The target is an MmcQ/YjbR family DNA-binding protein from Hyphomonadaceae.

Target sequence: MIRPDKLRAVALSFPHAIEKPHFEWASFRVDVPKGKIFCTLPPHHEFSNVFLTLEEQAMLVEAEPDIFFKVPNKWGDKGATSIRLAACDEPTLRSALAMSWRHAAPAKYHDALKP

Starting nanobody, numbered sequentially and not by an antibody scheme: QVQLQESGGGLVQPGGSLRLSCAASGFNDGINAMYWVRQAPEKGLEWVSTIYLGNNRKYYKDSVKGRFTVSRDNAKNTLYLQMNSLKPEDAAQYYCATAEITEDSATYYRGQGTQVTVSS

The predicted pose of the binder on its target:
């Protein structure tokens, strides 16, 4: 079970991460030039979204189908993946967020984050 | 291009019922959910309900569970909020909303709202 405050804390622990609230959603982005959004949290707090490669998405959904599912729209077809927070634990959450963060951060920042 | 228009608000007594409607158009295939949110005077926006368009999963704020039902008419592209057992604390401007959030940007849409007043 990942509660919203734990999600926020884990997301904000990544290098250059900032929270940008949008209406009823929260988004977390890498605050550098050309940095992107790496995590979102809808207002119902049942799942969060991350942006993965198709290979990463397929791997996680196959390995942990109770935790990960493809977002059912065109962004899901490009790797957007949801995390069921009730079924997730912190190590699993960190691992997924790290994958998404690496895609959102330009390569020159990647040394700030070690596996 | 996304357009949302709410209707169905009005004055109702405590314990009464109302059904709100939201006429939606201009959705692209990157939008997968719709929301009801509300705002009472001197308060911030409060999330009320979500419906996911592809699988019809529904979520409710705890304070409205069992009293409110969100639904969609696929043929008319219309979102509904059936509100039963209305309480004075439910009085607010109600908005339907949606969002398209990508790795590059977040775009949020909402209508002009419809007023719900609950008074004895």

All structures and binding effects described here come from computation, not from measurement.

## Round 1: Ala99Val

Ala99, in the binder's CDR3, rests against the target's Trp25. The Ala99Val variant is predicted to bind more strongly than the starting design, and it becomes the best design so far.

Valine keeps the contact, and its two extra methyl groups probably fill more of the space beside the indole ring. Elsewhere in the binder, Trp47 gains contact with target Phe23 and Ala106 with Trp25, while a few contacts lapse, including the salt bridge from Asp104 to target Lys36.

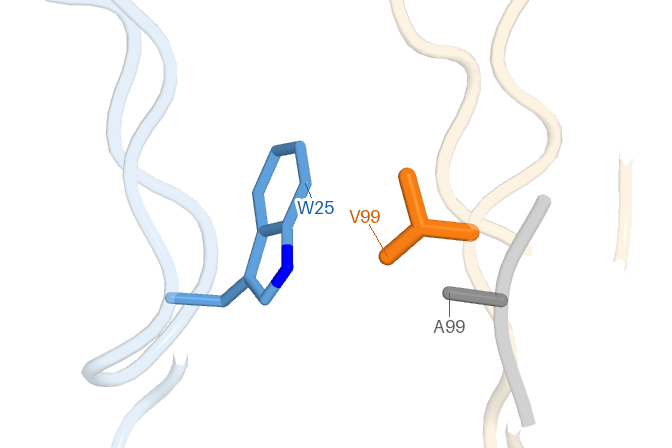
Ala99Val beside target Trp25, with the old side chain in gray, the new one in orange and the target in blue. The close-ups each come from a single predicted structure, whose polar contacts are dashed; only those that persist from model to model count as bonds in the text.

## Round 2: Tyr108Phe

Tyr108 in CDR3 lies against the target's His22 and Phe23, and Tyr108Phe removes only its hydroxyl. Against the best design so far, the predicted advantage goes to the variant, which is carried forward.

Phenylalanine touches the same partners, although binder Tyr35 loses its hydrogen bond to target Trp25. The contacts do not explain the gain, but a less polar ring may be easier to bury among these aromatic side chains.

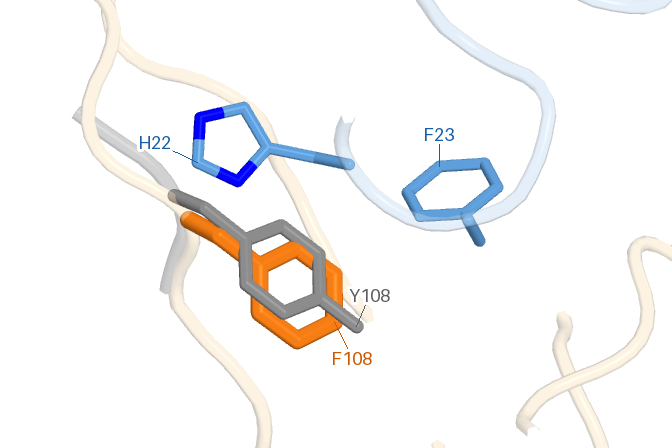
Tyr108Phe with target His22 and Phe23.

## Round 3: Tyr52His

Tyr52 in CDR2 hydrogen-bonds to the target's His44 and packs against both His44 and Phe47. The computed effect of Tyr52His on affinity is strongly detrimental, so tyrosine stays.

Histidine preserves the hydrogen bond and the Phe47 contact but no longer packs against His44. The position seems to need the broad face of the larger ring, for which a hydrogen bond is no substitute.

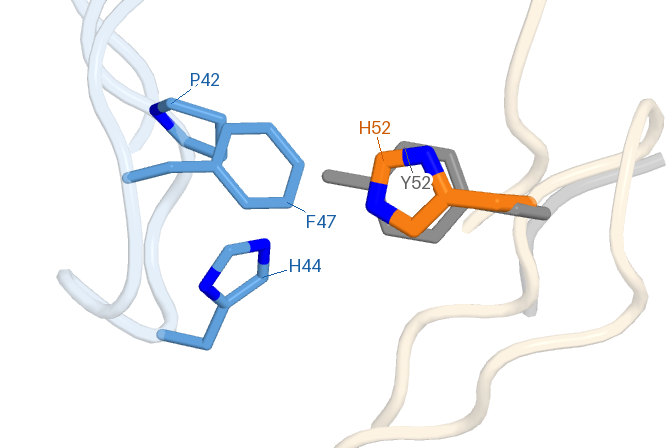
Tyr52His with target Pro42, His44 and Phe47.

## Round 4: Tyr35Met

Tyr35 in CDR1 sits against the target's Phe23 and Pro43. Tyr35Met exchanges its ring for a flexible chain. This lowers the predicted affinity, and the substitution is dropped.

Methionine contacts target Trp25 in place of both former partners. Other contacts come and go, and the losses include a salt bridge from binder Asp29 to target Lys74. Tyrosine's shape probably fits the space between Phe23 and Pro43 better.

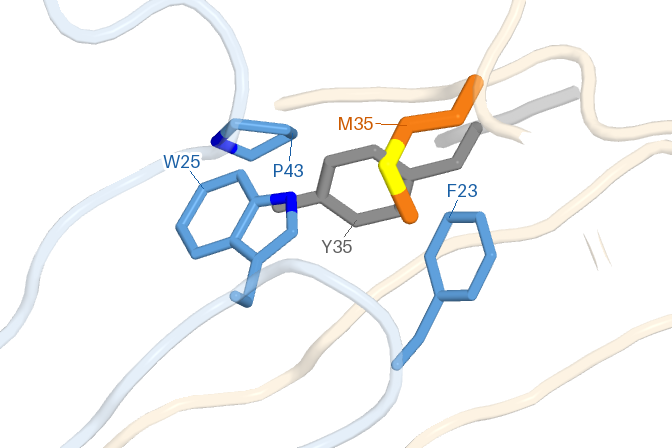
Tyr35Met with target Phe23, Trp25 and Pro43.

## Round 5: Tyr35Trp

Tyr35Trp puts a larger ring system where the same tyrosine meets target Phe23 and Pro43. Binding is expected to fall sharply, and Tyr35 remains.

The variant cannot be placed reliably on the target, so its contacts are unknown. The indole may be too bulky. Together with the methionine result, this suggests that fit matters more here than hydrophobicity alone.

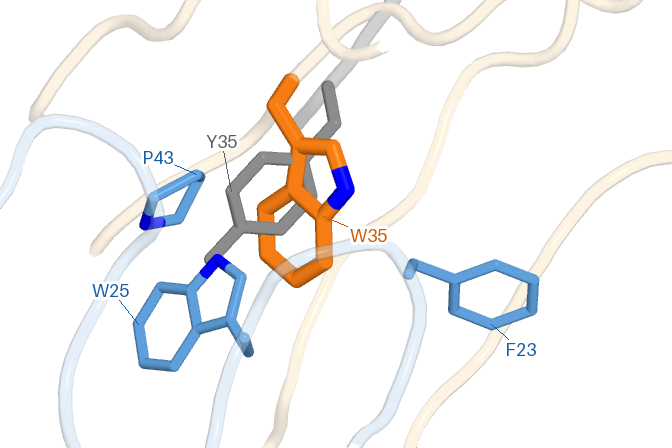
Tyr35Trp with target Phe23, Trp25 and Pro43.

## Round 6: Gly30Asn

Gly30 in CDR1 only grazes the target's Trp75. Modelled binding of the Gly30Asn variant is stronger than that of the best design so far, and the substitution is kept.

Asparagine packs against Trp75, with no change in contacts elsewhere. The likely benefit is that a side chain now covers aromatic surface that glycine can scarcely reach.

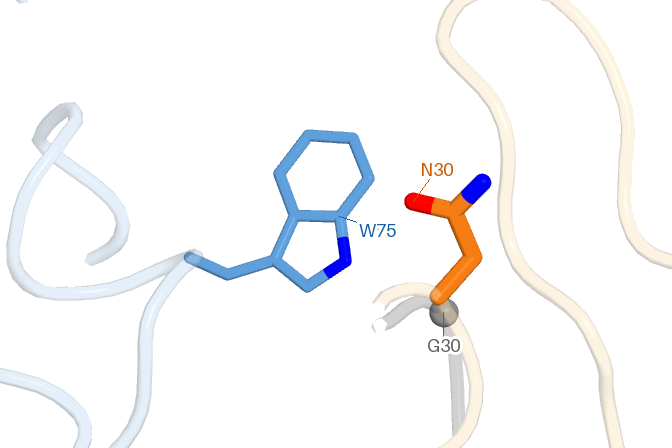
Gly30Asn beside target Trp75.

## Round 7: Phe108His

The binder's Phe108 contacts target His22 and Phe23, and Phe108His gives it a smaller, polar ring. The predicted advantage lies with the best design so far by a wide margin, so phenylalanine stays.

Histidine keeps His22 but trades Phe23 for Trp25, and binder Tyr35 also loses contact with Phe23. As the comparison with tyrosine suggests, this site appears to prefer a nonpolar ring that reaches Phe23.

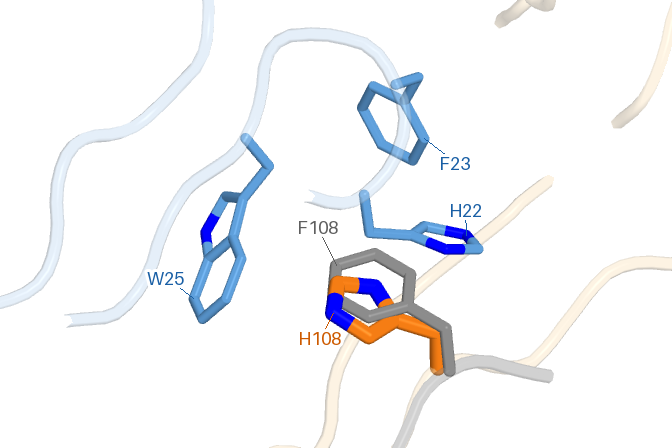
Phe108His with target His22, Phe23 and Trp25.

## Round 8: Val99Ile

Val99 in CDR3 leans on the target's Trp25, and Val99Ile lengthens it by one carbon. The computed effect on affinity is beneficial, and isoleucine is carried forward.

Ile99 reaches both Phe23 and Trp25. Binder Asn32 also gains packing and a hydrogen bond with target Asn73, and binder Ala106 gains a backbone hydrogen bond to His22. The progression from alanine through valine to isoleucine suggests the stepwise filling of a hydrophobic gap.

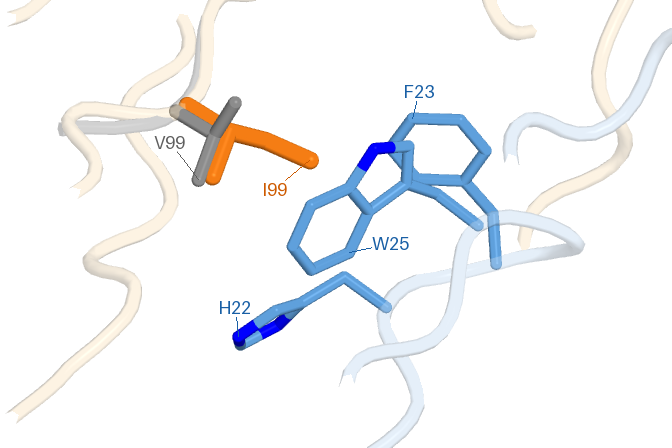
Val99Ile with target His22, Phe23 and Trp25.

## Round 9: Ser105Glu

Ser105 in CDR3 makes only glancing contact with the target's Ile37. Ser105Glu, which adds length and negative charge, leaves predicted affinity about unchanged and is not adopted.

Glutamate is just as marginal against Ile37. It finds no charged partner and probably stays in solvent, where it adds little and costs little.

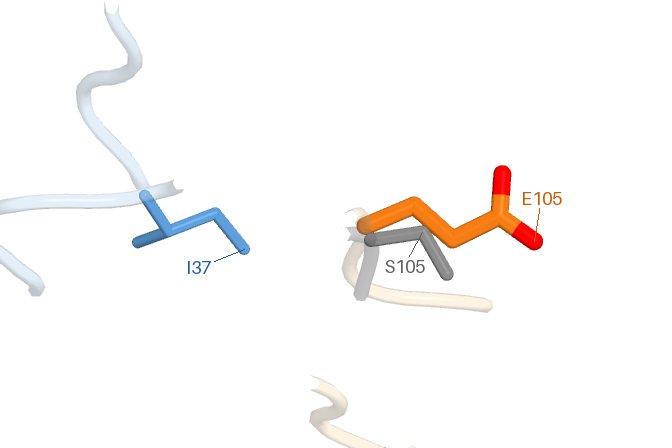
Ser105Glu near target Ile37.

## Round 10: Tyr59Ser

Tyr59 in CDR2 lies against the target's His44 and Glu46 and hydrogen-bonds to the latter. With Tyr59Ser, binding is expected to fall steeply, so tyrosine is retained.

Serine hardly reaches either residue. It still has a hydroxyl, but its short side chain supplies neither the packing nor the hydrogen bond. Either loss could be responsible, and this round cannot separate them.

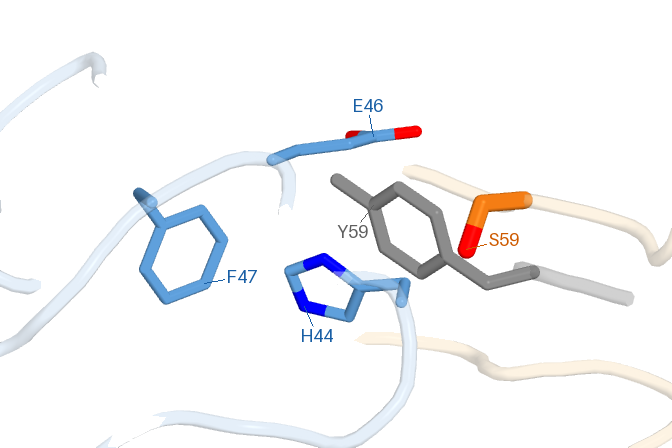
Tyr59Ser with target His44, Glu46 and Phe47.

## Round 11: Asp29Ile

Asp29 in CDR1 packs against the target's Lys74 and forms a salt bridge with it. The Asp29Ile variant is predicted to bind far more weakly than the best design so far, and it is set aside.

Isoleucine still touches the lysine but cannot pair with its charge, which is the likeliest cause. Distant changes may contribute: despite some new packing, binder Arg57 and Tyr59 lose their polar links to target Glu46, and binder Trp47 loses its backbone hydrogen bond to Glu24.

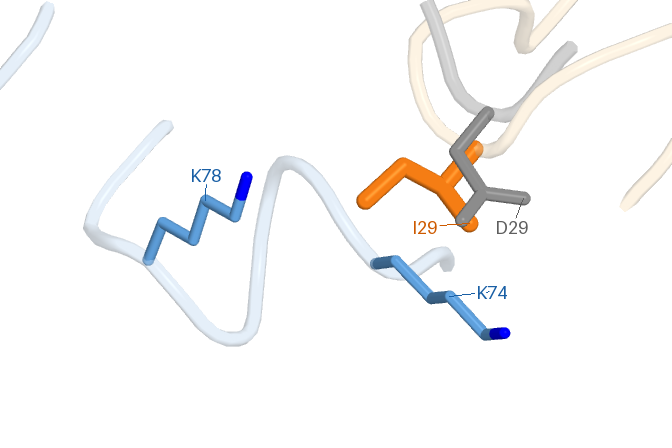
Asp29Ile with target Lys74 and Lys78.

## Round 12: Tyr59Phe

The binder's Tyr59 packs against target His44 and Glu46, and Tyr59Phe removes the hydroxyl that bonds to Glu46. In predicted binding, the variant roughly ties with the best design so far, which keeps its tyrosine.

Phenylalanine retains the packing without the hydrogen bond. Set beside serine, this points to the ring as the important part. The hydrogen bond may add little because water can satisfy the same groups.

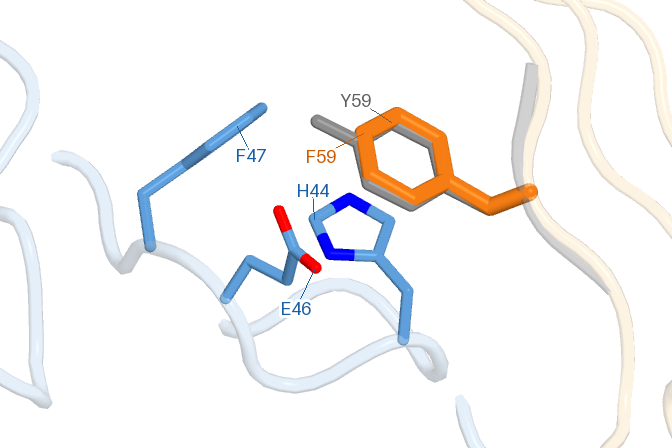
Tyr59Phe with target His44, Glu46 and Phe47.

## Round 13: Thr102Tyr

Thr102 in CDR3 just brushes the target's Ile37 and Trp75. No appreciable effect on affinity is expected from Thr102Tyr, and threonine stays.

The larger side chain engages neither residue more closely. Binder Tyr35 regains target Pro43, while binder Asn32 loses its packing with Asn73 and Tyr59 its bond to Glu46. Added bulk seems to achieve little when it finds no surface to cover.

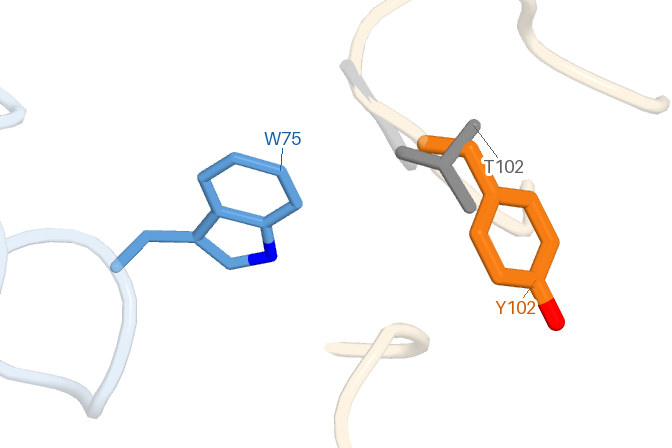
Thr102Tyr near target Trp75.

## Round 14: Phe108Pro

Phe108Pro removes the CDR3 phenyl ring that meets target His22 and Phe23. It lowers the modelled affinity and is not kept.

Proline holds on to His22 alone. Among other shifts, binder Trp47 loses target Phe23 as Leu45 gains it, and the polar links to target Glu46 disappear. Proline and histidine both give up Phe23, which supports the importance of that contact, though proline may also strain the backbone.

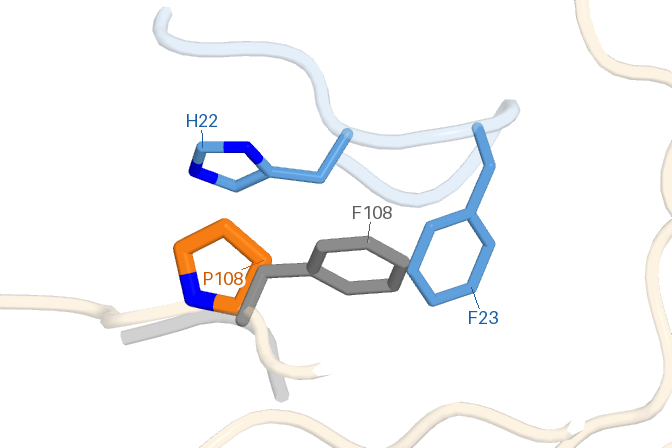
Phe108Pro with target His22 and Phe23.

## Round 15: Tyr59Arg

Tyr59Arg introduces a positive charge where the CDR2 tyrosine meets target His44 and Glu46. Binding is expected to drop greatly, and the best design so far stands.

No dependable arrangement of the complex emerges, so any explanation is tentative. Although arginine could in principle pair with Glu46, its flexible chain probably cannot replace the packing of the ring.

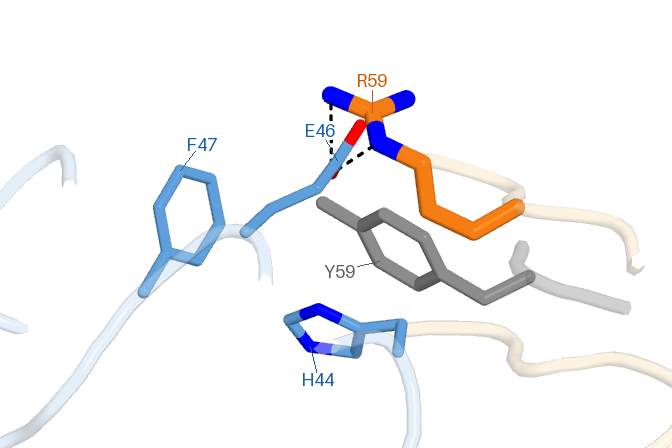
Tyr59Arg with target His44, Glu46 and Phe47.

## Round 16: Tyr59Thr

Tyr59Thr replaces the same ring, lying against target His44 and Glu46, with a short, branched side chain. The variant's computed binding is much weaker than that of the best design so far, and Tyr59 is kept.

Its placement is too uncertain for contacts to be assigned. The outcome nevertheless agrees with serine and arginine in suggesting that this position needs an aromatic ring.

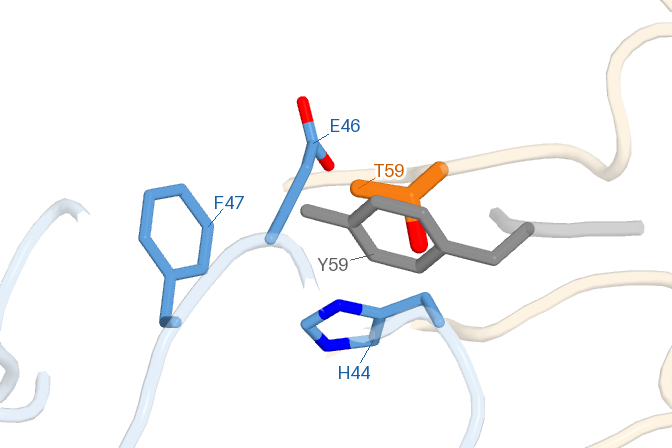
Tyr59Thr with target His44, Glu46 and Phe47.

## What the target wants from a binder

The best design overall is Gly30Asn + Ala99Ile + Tyr108Phe. It is predicted to bind far better than the starting nanobody, and its interface is modelled with confidence.

Final sequence: QVQLQESGGGLVQPGGSLRLSCAASGFNDNINAMYWVRQAPEKGLEWVSTIYLGNNRKYYKDSVKGRFTVSRDNAKNTLYLQMNSLKPEDAAQYYCATIEITEDSATFYRGQGTQVTVSS

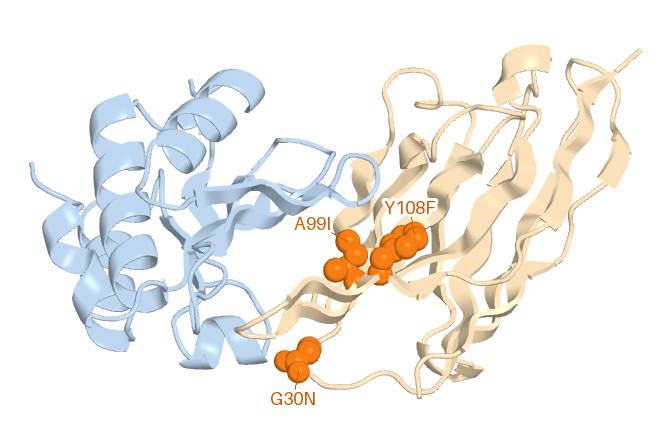
The final complex, with the target in pale blue, the binder in pale orange and the side chains that differ from the start as orange spheres.

The predictions favor close, largely nonpolar packing around the target's His22, Phe23 and Trp25. Of the binder residues tried, isoleucine at 99, phenylalanine at 108 and tyrosine at 35 serve best, with framework Val37 and Trp47 also lying against Phe23. Around target His44, the predictions favor tyrosine at binder position 52 and either tyrosine or phenylalanine at 59. In CDR1, they favor an acidic residue at 29 to pair with target Lys74, and asparagine at 30, which in the final complex both packs against and hydrogen-bonds to target Trp75.

The predictions argue against histidine at binder positions 52 and 108, proline at 108, methionine or tryptophan at 35, losing the ring at 59, and trading the charge at 29 for a hydrophobic group. They are indifferent to the larger residues tried at 102 and 105. Added size appears to help where it reaches the target's aromatic surface while preserving the packing that the position already provides.